# Redesigning an antibody against an L,D-TPase domain protein

Our target was an L,D-TPase catalytic domain-containing protein from Alphaproteobacteria: MIFTATSDGRIDIAGREAACVLGRSGVLPAADKREGDGASPLGVWPLRRVLYRPDREAPPATGLPVVALKPDDGWCDAPGDPAYNRPVRLPYPASAEQMWREDRVYDLVVILGHNDDPPVSPMGSAIFLHLVQPDRSATAGCVAVSREDMLDLLARARPGDALAILPATPL

Here is the starting antibody Fv, numbered sequentially along each chain: VH: QITLKESGPTLVKPTQTLTLTCTFSGFSLSTTGVRVSWIRQPPGKALEWLASIISNDNKYNNPSLKSRLTVTKDTSKNQVVLTMTNMDPVDTATYYCARARPDLATKKVDLIWGQGTLVTVSS VL: DIQMTQSPSSLSTSVGDRVTITCRASQDISIALAWYQQKPGKAPKLLIYAGFFLNSGVASRFSGSGSGTDFTFTISSLQPEDVATYFCQQSLGGIVTFGQGTKLEIK

Co-folded model of the target and the binder:
């Protein structure tokens, strides 16, 4: 199954249209994407696994691999680092994002197959499907959905499924 | 092969209601990610979008035409229907239906238009 | 309502020339902008969508640029088959507005 997010902030979840939020810079072809550009990469990205906050969420019902987050989980976003766009343990000597956030956006987070086989610096890192902020502000390149829509998507998702990020159709 | 065909009256009197049907062949309207739009073009003038309906039955209408427009979908007949009330001679135009869908294989937009049908509004 | 102002309304130039057409939106539409070519008696053809993405089957001499309110359509080297009317179109929020068109002719 392919879940489809479009640049106009819509996502198709098995025939049901819902809202999503994308990068503050809109969308770019994956080949043009660079670390820090704020854009969501156009393409079809495998759903690798879901991470969750075990202190805030039950393990989600899903066909995807499920991994509990830990407070020292990080994600390296430093171009040129050997662990670029890979999970790391914090503290880490290069730039890395903390996955155990104070806000709720990574209470449920799906790891996407963007720039991960193998990662190429500086073509972008940490492009996930995660939860929206309360104010529904734009992301730095991730796709974000409501908790309700995330749970619906996860309940349908199986290994081999993907998130497509595409331009909105003009008509 | 996907095709669209507009059908309905070619002559309508002022104040009457226009009903146009767009019939799809080679494609099911129950397919996800599909947007069907109605667009018109008066002779020699700019295109004007009228209405759209998407696969989940959400609808979008041109605000300048407000309550004159109704768009509906019948997936069992593979049809989209436009209704436009209170027709006036200024509504004389070629009316098109169009279908757009993201093409996951090419990562492009698959946009197909009907041939269009000229509707004349005169007494 | 978002208004689209397209410029120029008509243009006459020579084969091989660079052609530039502009569209201005009355408010920020991000990259929700498409360009169409229409020949007489035919439905429009989508050339460019989302500001700059070239659609399938469209020649590489066509390009688009811009974001926000100011958008540009370019034909790098005009060919005889490019004689047509060109329209820009915004689609922010699912509501669609077309520009008034630019008629392109060859001298």
């Amino acid at each position: 199954m392919i879940f489809t997010a479009t640049s106009d902030g819509r996502i198709d979840i098995a025939g049901r249209e819902a809202a999503c939020v994308l990068g503050r810079s809109g969308v770019l072809p994956a080949a043009d994407k660079r670390e820090g550009d704020g854009a969501s990469p156009l393409g079809v990205w495998p759903l690798r696994r879901v991470l969750y906050r075990p202190d805030r969420e039950a393990p989600p019902a899903t066909g995807l691999p499920v991994v509990a987050l830990k407070p020292d989980d990080g994600w390296c976003d430093a171009p040129g680092d050997p662990a670029y766009n890979r999970p790391v343990r914090l503290p880490y000597p290069a730039s890395a994002e903390q996955m155990w956030r104070e806000d709720r956006v990574y209470d449920l987070v799906v790891i996407l197959g963007h720039n991960d086989d193998p990662p190429v610096s500086p073509m972008g890192s940490a492009i996930f499907l995660h939860l929206v902020q309360p104010d529904r502000s734009a992301t730095a390149g991730c796709v974000a959905v409501s908790r309700e829509d995330m749970l619906d998507l996860l309940a349908r998702a199986r290994p081999g499924d993907a998130l497509a990020i595409l331009p909105a159709t003009p008509l | 092969q996907i095709t669209l065909k507009e059908s309905g009256p070619t002559l309508v009197k002022p104040t009457q209601t226009l009903t146009l049907t767009c019939t799809f062949s080679g494609f099911s309207l129950s397919t996800t990610g599909v947007r069907v739009s109605w667009i018109r073009q008066p002779p020699g003038k700019a295109l004007e979008w009228l209405a759209s309906i998407i696969s989940n039955d959400n609808k979008y209408n041109n605000p300048s035409l407000k309550s004159r427009l109704t768009v509906t979908k019948d997936t069992s007949k593979n049809q989209v229907v436009l209704t436009m009330t209170n027709m006036d001679p200024v509504d004389t135009a070629t009316y098109y239906c169009a279908r757009a869908r993201p093409d996951l294989a090419t990562k492009k937009v698959d946009l197909i238009w009907g041939q269009g049908t000229l509707v004349t509004v005169s007494s | 309502d978002i208004q689209m102002t397209q410029s120029p309304s008509s243009l006459s130039t020579s084969v091989g020339d660079r052609v530039t057409i502009t569209c201005r939106a009355s408010q920020d539409i991000s990259i929700a902008l498409a360009w169409y070519q229409q020949k007489p008696g035919k439905a429009p053809k989508l050339l460019i969508y989302a500001g700059f993405f070239l659609n399938s089957g469209v020649a590489s001499r066509f390009s688009g640029s811009g974001s926000g309110t100011d958008f540009t359509f370019t034909i790098s080297s005009l060919q005889p088959e490019d004689v047509a009317t060109y329209f820009c179109q915004q689609s922010l929020g699912g509501i669609v507005t077309f520009g008034q068109g630019t008629k392109l002719e060859i001298k």

All the structures and binding outcomes were computed, and none was measured.

## Trial 1: VL I31V

Let's begin in CDR-L1, where VL I31 only grazed target V27. Valine left predicted binding about the same, so the starting design remained the running best. It lay against target V27, L28, P29 and L42, but these extra contacts brought no evident benefit.

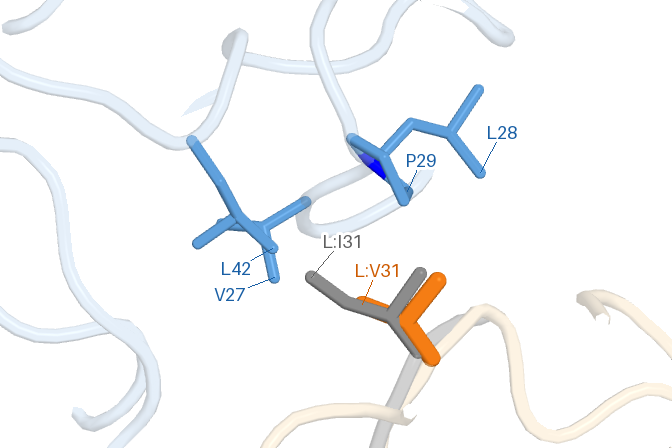
VL I31V, with the old side chain gray, the new one orange, and target V27, L28, P29 and L42 blue. Only one of the repeated predictions is pictured each time, with dashes for its possible hydrogen bonds; some don't hold up in repeat predictions, and the text doesn't count them.

## Trial 2: VL Q89V

In CDR-L3, VL Q89 rested on target P170 and hydrogen-bonded to its backbone. The replacement was predicted to impair binding and was dropped. No reliable pose emerged, but valine's side chain cannot make that bond, which may explain the loss.

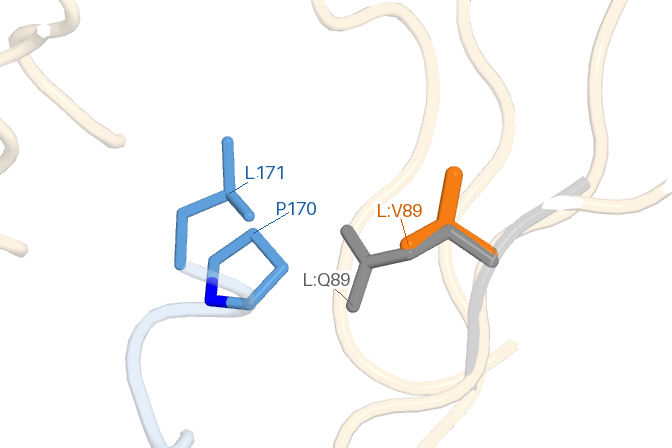
VL Q89V, overlaid on the earlier pose beside target P170 and L171.

## Trial 3: VH Y60E + R101N + L111R

VH Y60, in CDR-H2, had no steady contact. In CDR-H3, VH R101 brushed target T169, and VH L111 packed against target L171. This variant was far inferior by the score and had no dependable pose. Putting a charge against a leucine was plausibly costly, although we cannot separate the three replacements.

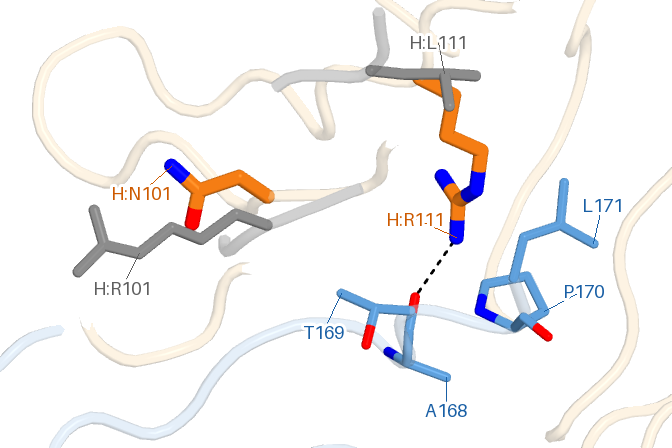
VH L111R and R101N near target A168, T169, P170 and L171.

## Trial 4: VH P102L

VH P102, also in CDR-H3, sat against target T169. Leucine was predicted to improve binding, giving a new running best. It touched target T6, R10 and T169 only lightly, so its contacts hardly explain the gain. Perhaps removing proline let the loop settle differently.

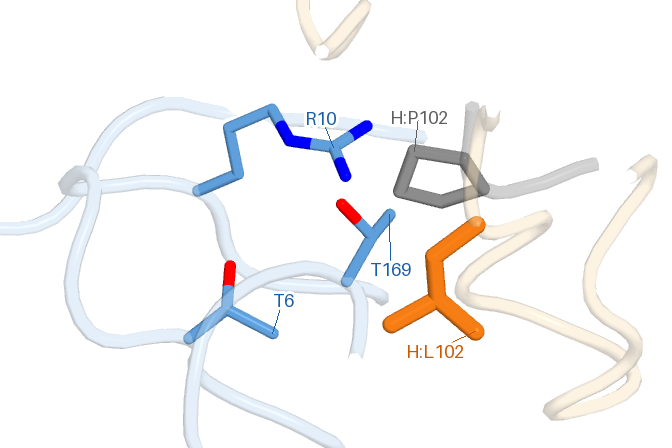
VH P102L with target T6, R10 and T169.

## Trial 5: VH L104W + VH V109F + VL A32V

In CDR-H3, VH L104 now lay across target T4, T6, R10, I11 and D12, and VH V109 met target P170. VL A32, in CDR-L1, had no steady partner. The combination was predicted to bind worse and was set aside.

The tryptophan kept only target T4 and D12, the phenylalanine covered target A168 through P170, and the valine grazed target S7 and A168. The added bulk may have fitted poorly.

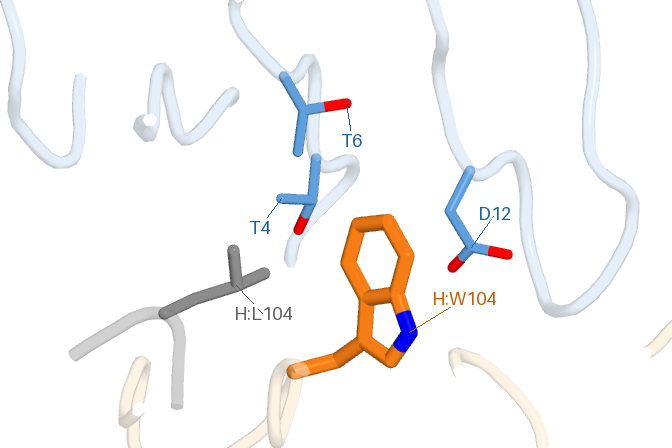
VH L104W with target T4, T6 and D12.

## Trial 6: VH A100W + VL I31N

VH A100, in CDR-H3, contacted target T169, while VL I31 had no consistent contact. Together the replacements were predicted to destabilize the complex greatly. Without a trustworthy pose, we can only suspect that tryptophan was too large for the alanine's space.

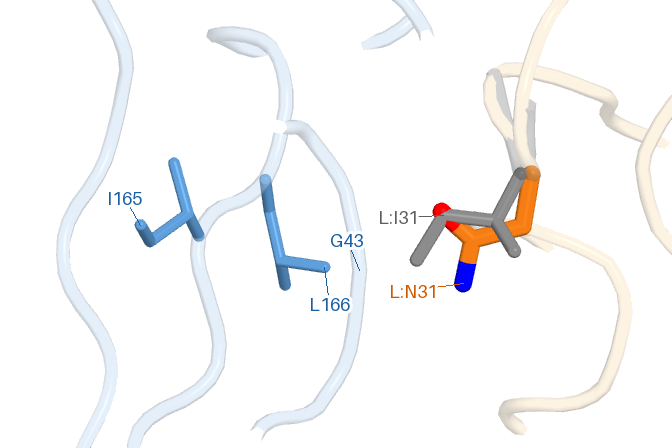
VL I31N, overlaid on the earlier pose with target G43, I165 and L166.

## Trial 7: VH S37I + VH R101K + VL D28Q

VH S37, in CDR-H1, touched target L171. VH R101 now formed a salt bridge with target E17, close to the like charge of target R10. VL D28, in CDR-L1, had no stable contact. The variant was inferior by the score, leaving the running best unchanged. Its pose was uncertain, so crowding around target L171 and a weaker salt bridge are only guesses.

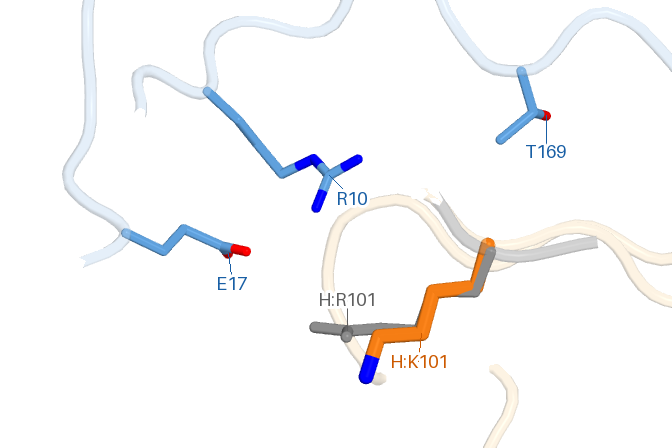
VH R101K, overlaid on the earlier pose with target R10, E17 and T169.

## Trial 8: VL F53L

Now to CDR-L2, where VL F53 leaned on target L166. Leucine was predicted to stabilize the complex and was carried forward. It met target P167 instead, while target E17 gained packing from VH T32 and a hydrogen bond from the backbone of VH G33. The smaller side chain may have let the antibody seat better.

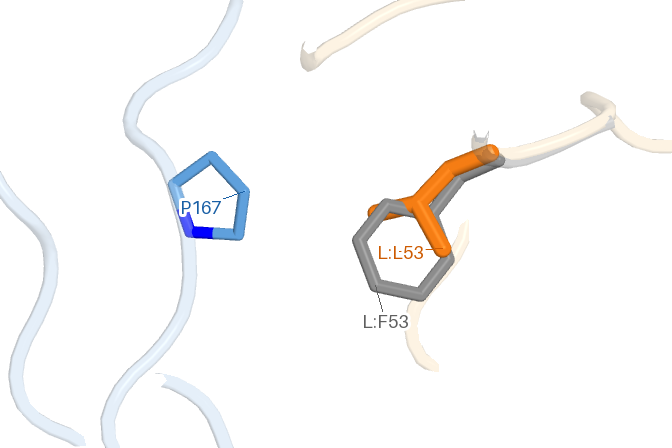
VL F53L beside target P167.

## Trial 9: VH K107V + VL I31F

VH K107, in CDR-H3, lay against target L166, and VL I31 now touched target V27 and P29. The pair was predicted to bind better and became the running best.

The pose shifted. Valine contacted target L42 and L166, and phenylalanine covered target R24, S25 and G26. VH R35 gained a hydrogen bond to the backbone of target L171, and VH L102 reached target P167. Target E17 traded its contacts with VH T32, G33 and S55 for a hydrogen bond with VH Y60. Valine plausibly suited two leucines better than lysine would, but either replacement could have driven the gain.

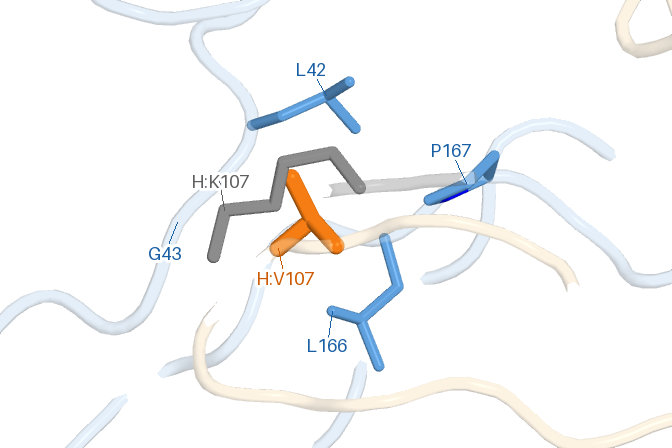
VH K107V with target L42, G43, L166 and P167.

## Trial 10: VL L53G

In the shifted pose, VL L53 merely skimmed target V27, L42 and P167. Glycine was predicted to impair binding severely. It made no steady contact, VH V107 lost target L166, and VL F52 lost target L28. The leucine may therefore have supported the packing around it.

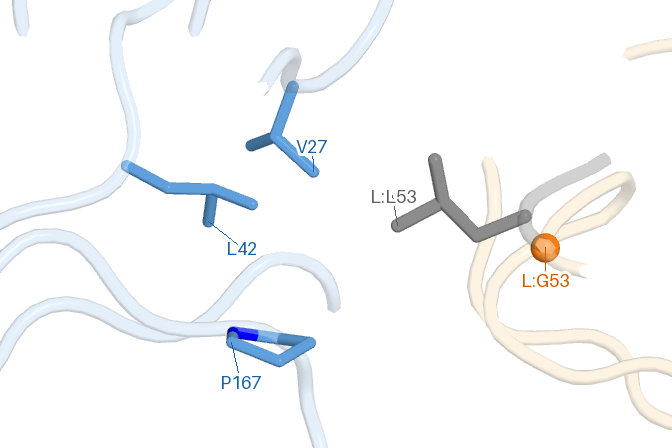
VL L53G with target V27, L42 and P167.

## Trial 11: VH A100T

VH A100 still rested on target T169. Threonine was superior by the score and joined the running best. It kept that contact and added hydrogen bonds to the backbone of target P170 and L171.

VL S30 and S91 also gained bonds to the backbone of target S7 and T169, respectively, while VH Y60 lost its bond to target E17. A small hydroxyl-bearing residue probably satisfied the target's backbone here without crowding it.

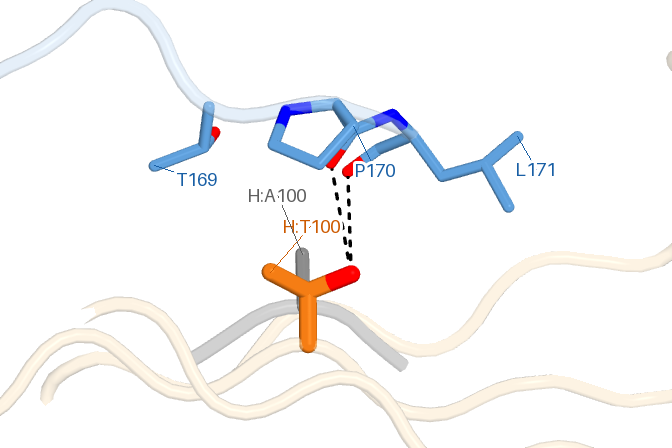
VH A100T with target T169, P170 and L171.

## Trial 12: VH V109F + VL F31S

VH V109 touched target P170, and VL F31 covered target R24 through G26. This pair was predicted to bind far worse. The new phenylalanine reached target T169 and P170, but the serine only brushed target S7 and G26. Losing the CDR-L1 ring was a likely cost, though the bulkier CDR-H3 may have contributed.

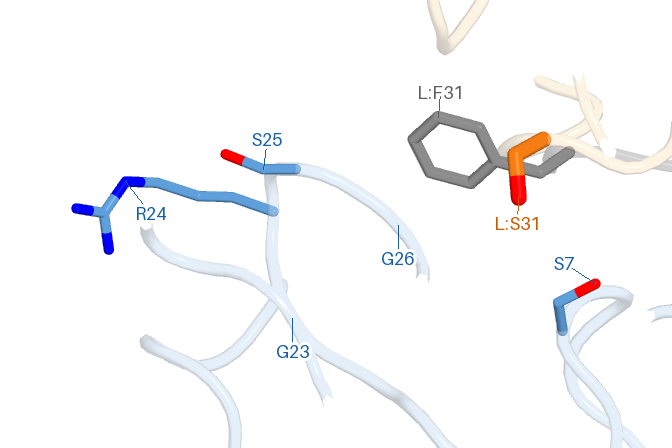
VL F31S with target S7 and G23 through G26.

## Trial 13: VH L102Y

VH L102 nestled against target L166, P167 and T169. Tyrosine was predicted to destabilize the complex and was not kept.

It had the same partners, but VL S30 lost its bond to target S7, VL Y49 lost target P170, and VH R35 approached the like-charged target R10. Those changes may have outweighed new contacts from VH Y60 to target E17 and from VH L104 to target V44.

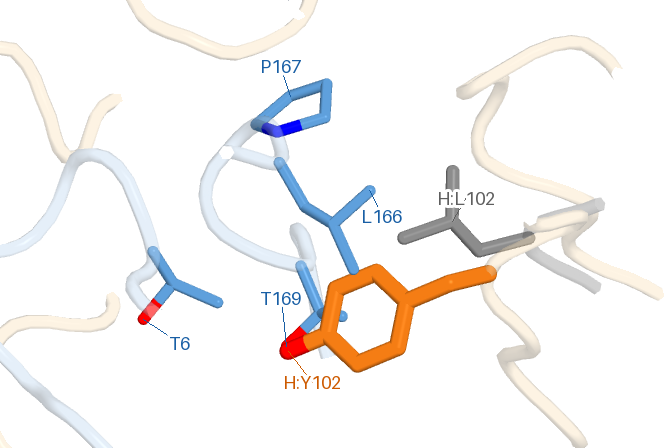
VH L102Y with target T6, L166, P167 and T169.

## Trial 14: VL F31N

Back to VL F31, whose ring lay over target R24, S25 and G26. Asparagine was inferior by the score. It only grazed target S7 and S25 through V27. VH V107 and VL L53 picked up target P167, and VL F52 picked up target V27, but apparently this did not make up for the ring.

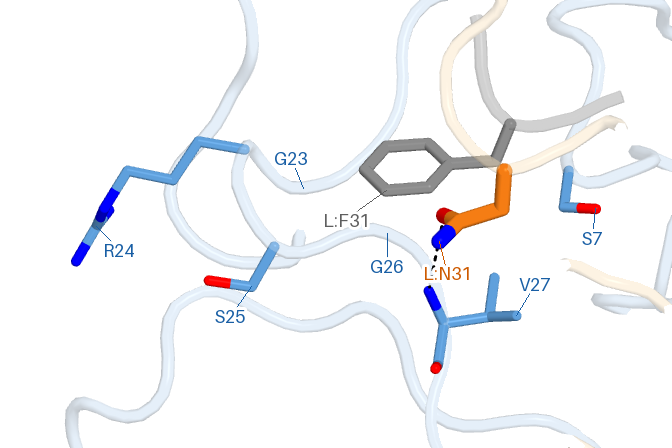
VL F31N with target S7 and G23 through V27.

## Trial 15: VL F31I

The running best still had VL F31 on target R24 through G26. Isoleucine was predicted to impair binding greatly. It settled on target S7 instead, and VL S30 lost its bond there, although VL L53 gained target P167. Hydrophobicity alone thus seemed insufficient, and a flat ring probably matched this loop better.

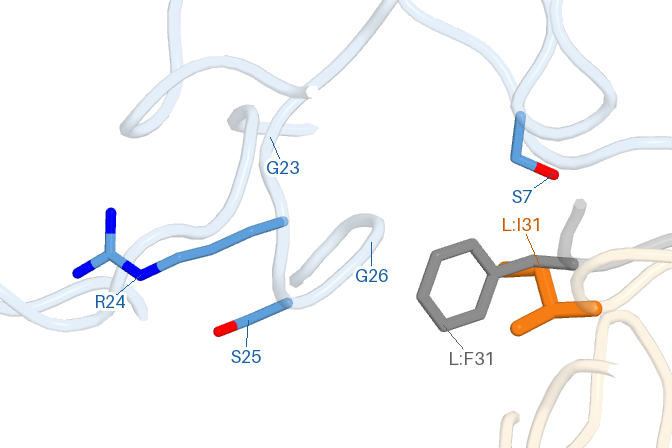
VL F31I with target S7 and G23 through G26.

## Trial 16: VH N56D + VL A32G + VL G93K

VH N56, in CDR-H2, had no steady partner. VL A32 lightly touched target D8 and A168, and VL G93, in CDR-L3, brushed target D8 and R10. The combination was predicted to improve binding and was kept.

The aspartate made no steady contact, the glycine grazed target S7, D8 and A168, and the lysine packed against target R10 despite their like charges. VL F31 gained packing and backbone hydrogen bonds with target S7. Glycine may have let CDR-L1 move closer, but none of these replacements was tested alone.

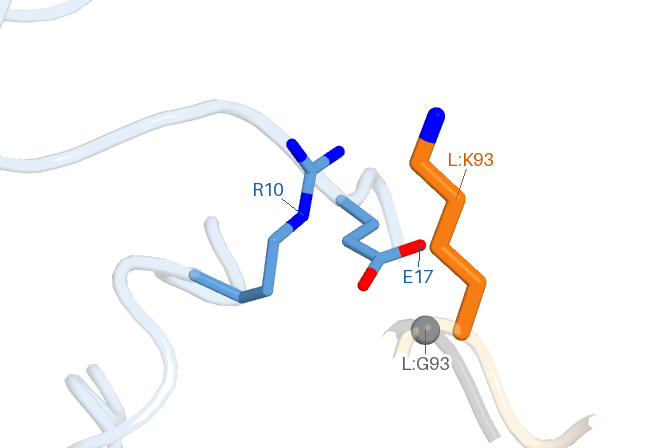
VL G93K with target R10 and E17.

## What this target wants

The best design combined VH N56D + A100T + P102L + K107V with VL I31F + A32G + F53L + G93K and was predicted to bind far better than the start: VH: QITLKESGPTLVKPTQTLTLTCTFSGFSLSTTGVRVSWIRQPPGKALEWLASIISDDNKYNNPSLKSRLTVTKDTSKNQVVLTMTNMDPVDTATYYCARTRLDLATVKVDLIWGQGTLVTVSS VL: DIQMTQSPSSLSTSVGDRVTITCRASQDISFGLAWYQQKPGKAPKLLIYAGFLLNSGVASRFSGSGSGTDFTFTISSLQPEDVATYFCQQSLKGIVTFGQGTKLEIK

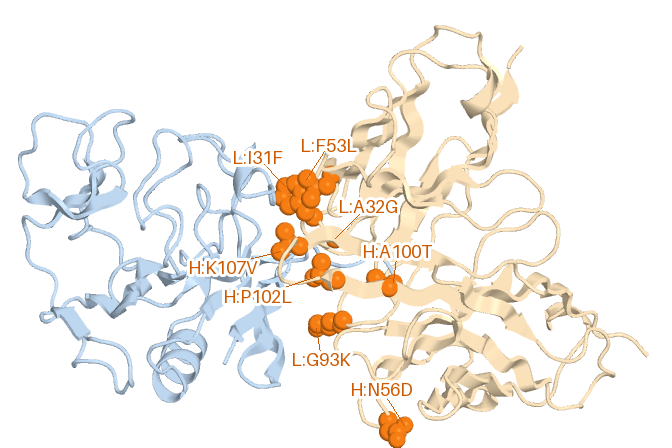
The final complex, with the target pale blue, the binder pale orange and the changed side chains as orange spheres.

The predictions favored enclosing the target's C-terminal tail between the two chains. Target L171 sat among hydrophobic VH I39, L111 and W113 and VL V96 and F98, while target P170 met VH V109 and VL L46 and Y49. Polar VH R35 and T100 and VL Q89 and S91 hydrogen-bonded to the tail's backbone.

Around target L42, L166 and P167, the predictions favored moderate aliphatic side chains: leucine at VH 102 and VL 53, and valine at VH 107. Over target R24 through G26, they preferred phenylalanine at VL 31.

They argued against replacing that ring with a small polar or branched residue, removing the side chain at VL 53, or losing the amide at VL 89. Added aromatic bulk in CDR-H3 and a charge beside target L171 also looked unfavorable, although, apart from VH L102Y, those warnings came from combined replacements.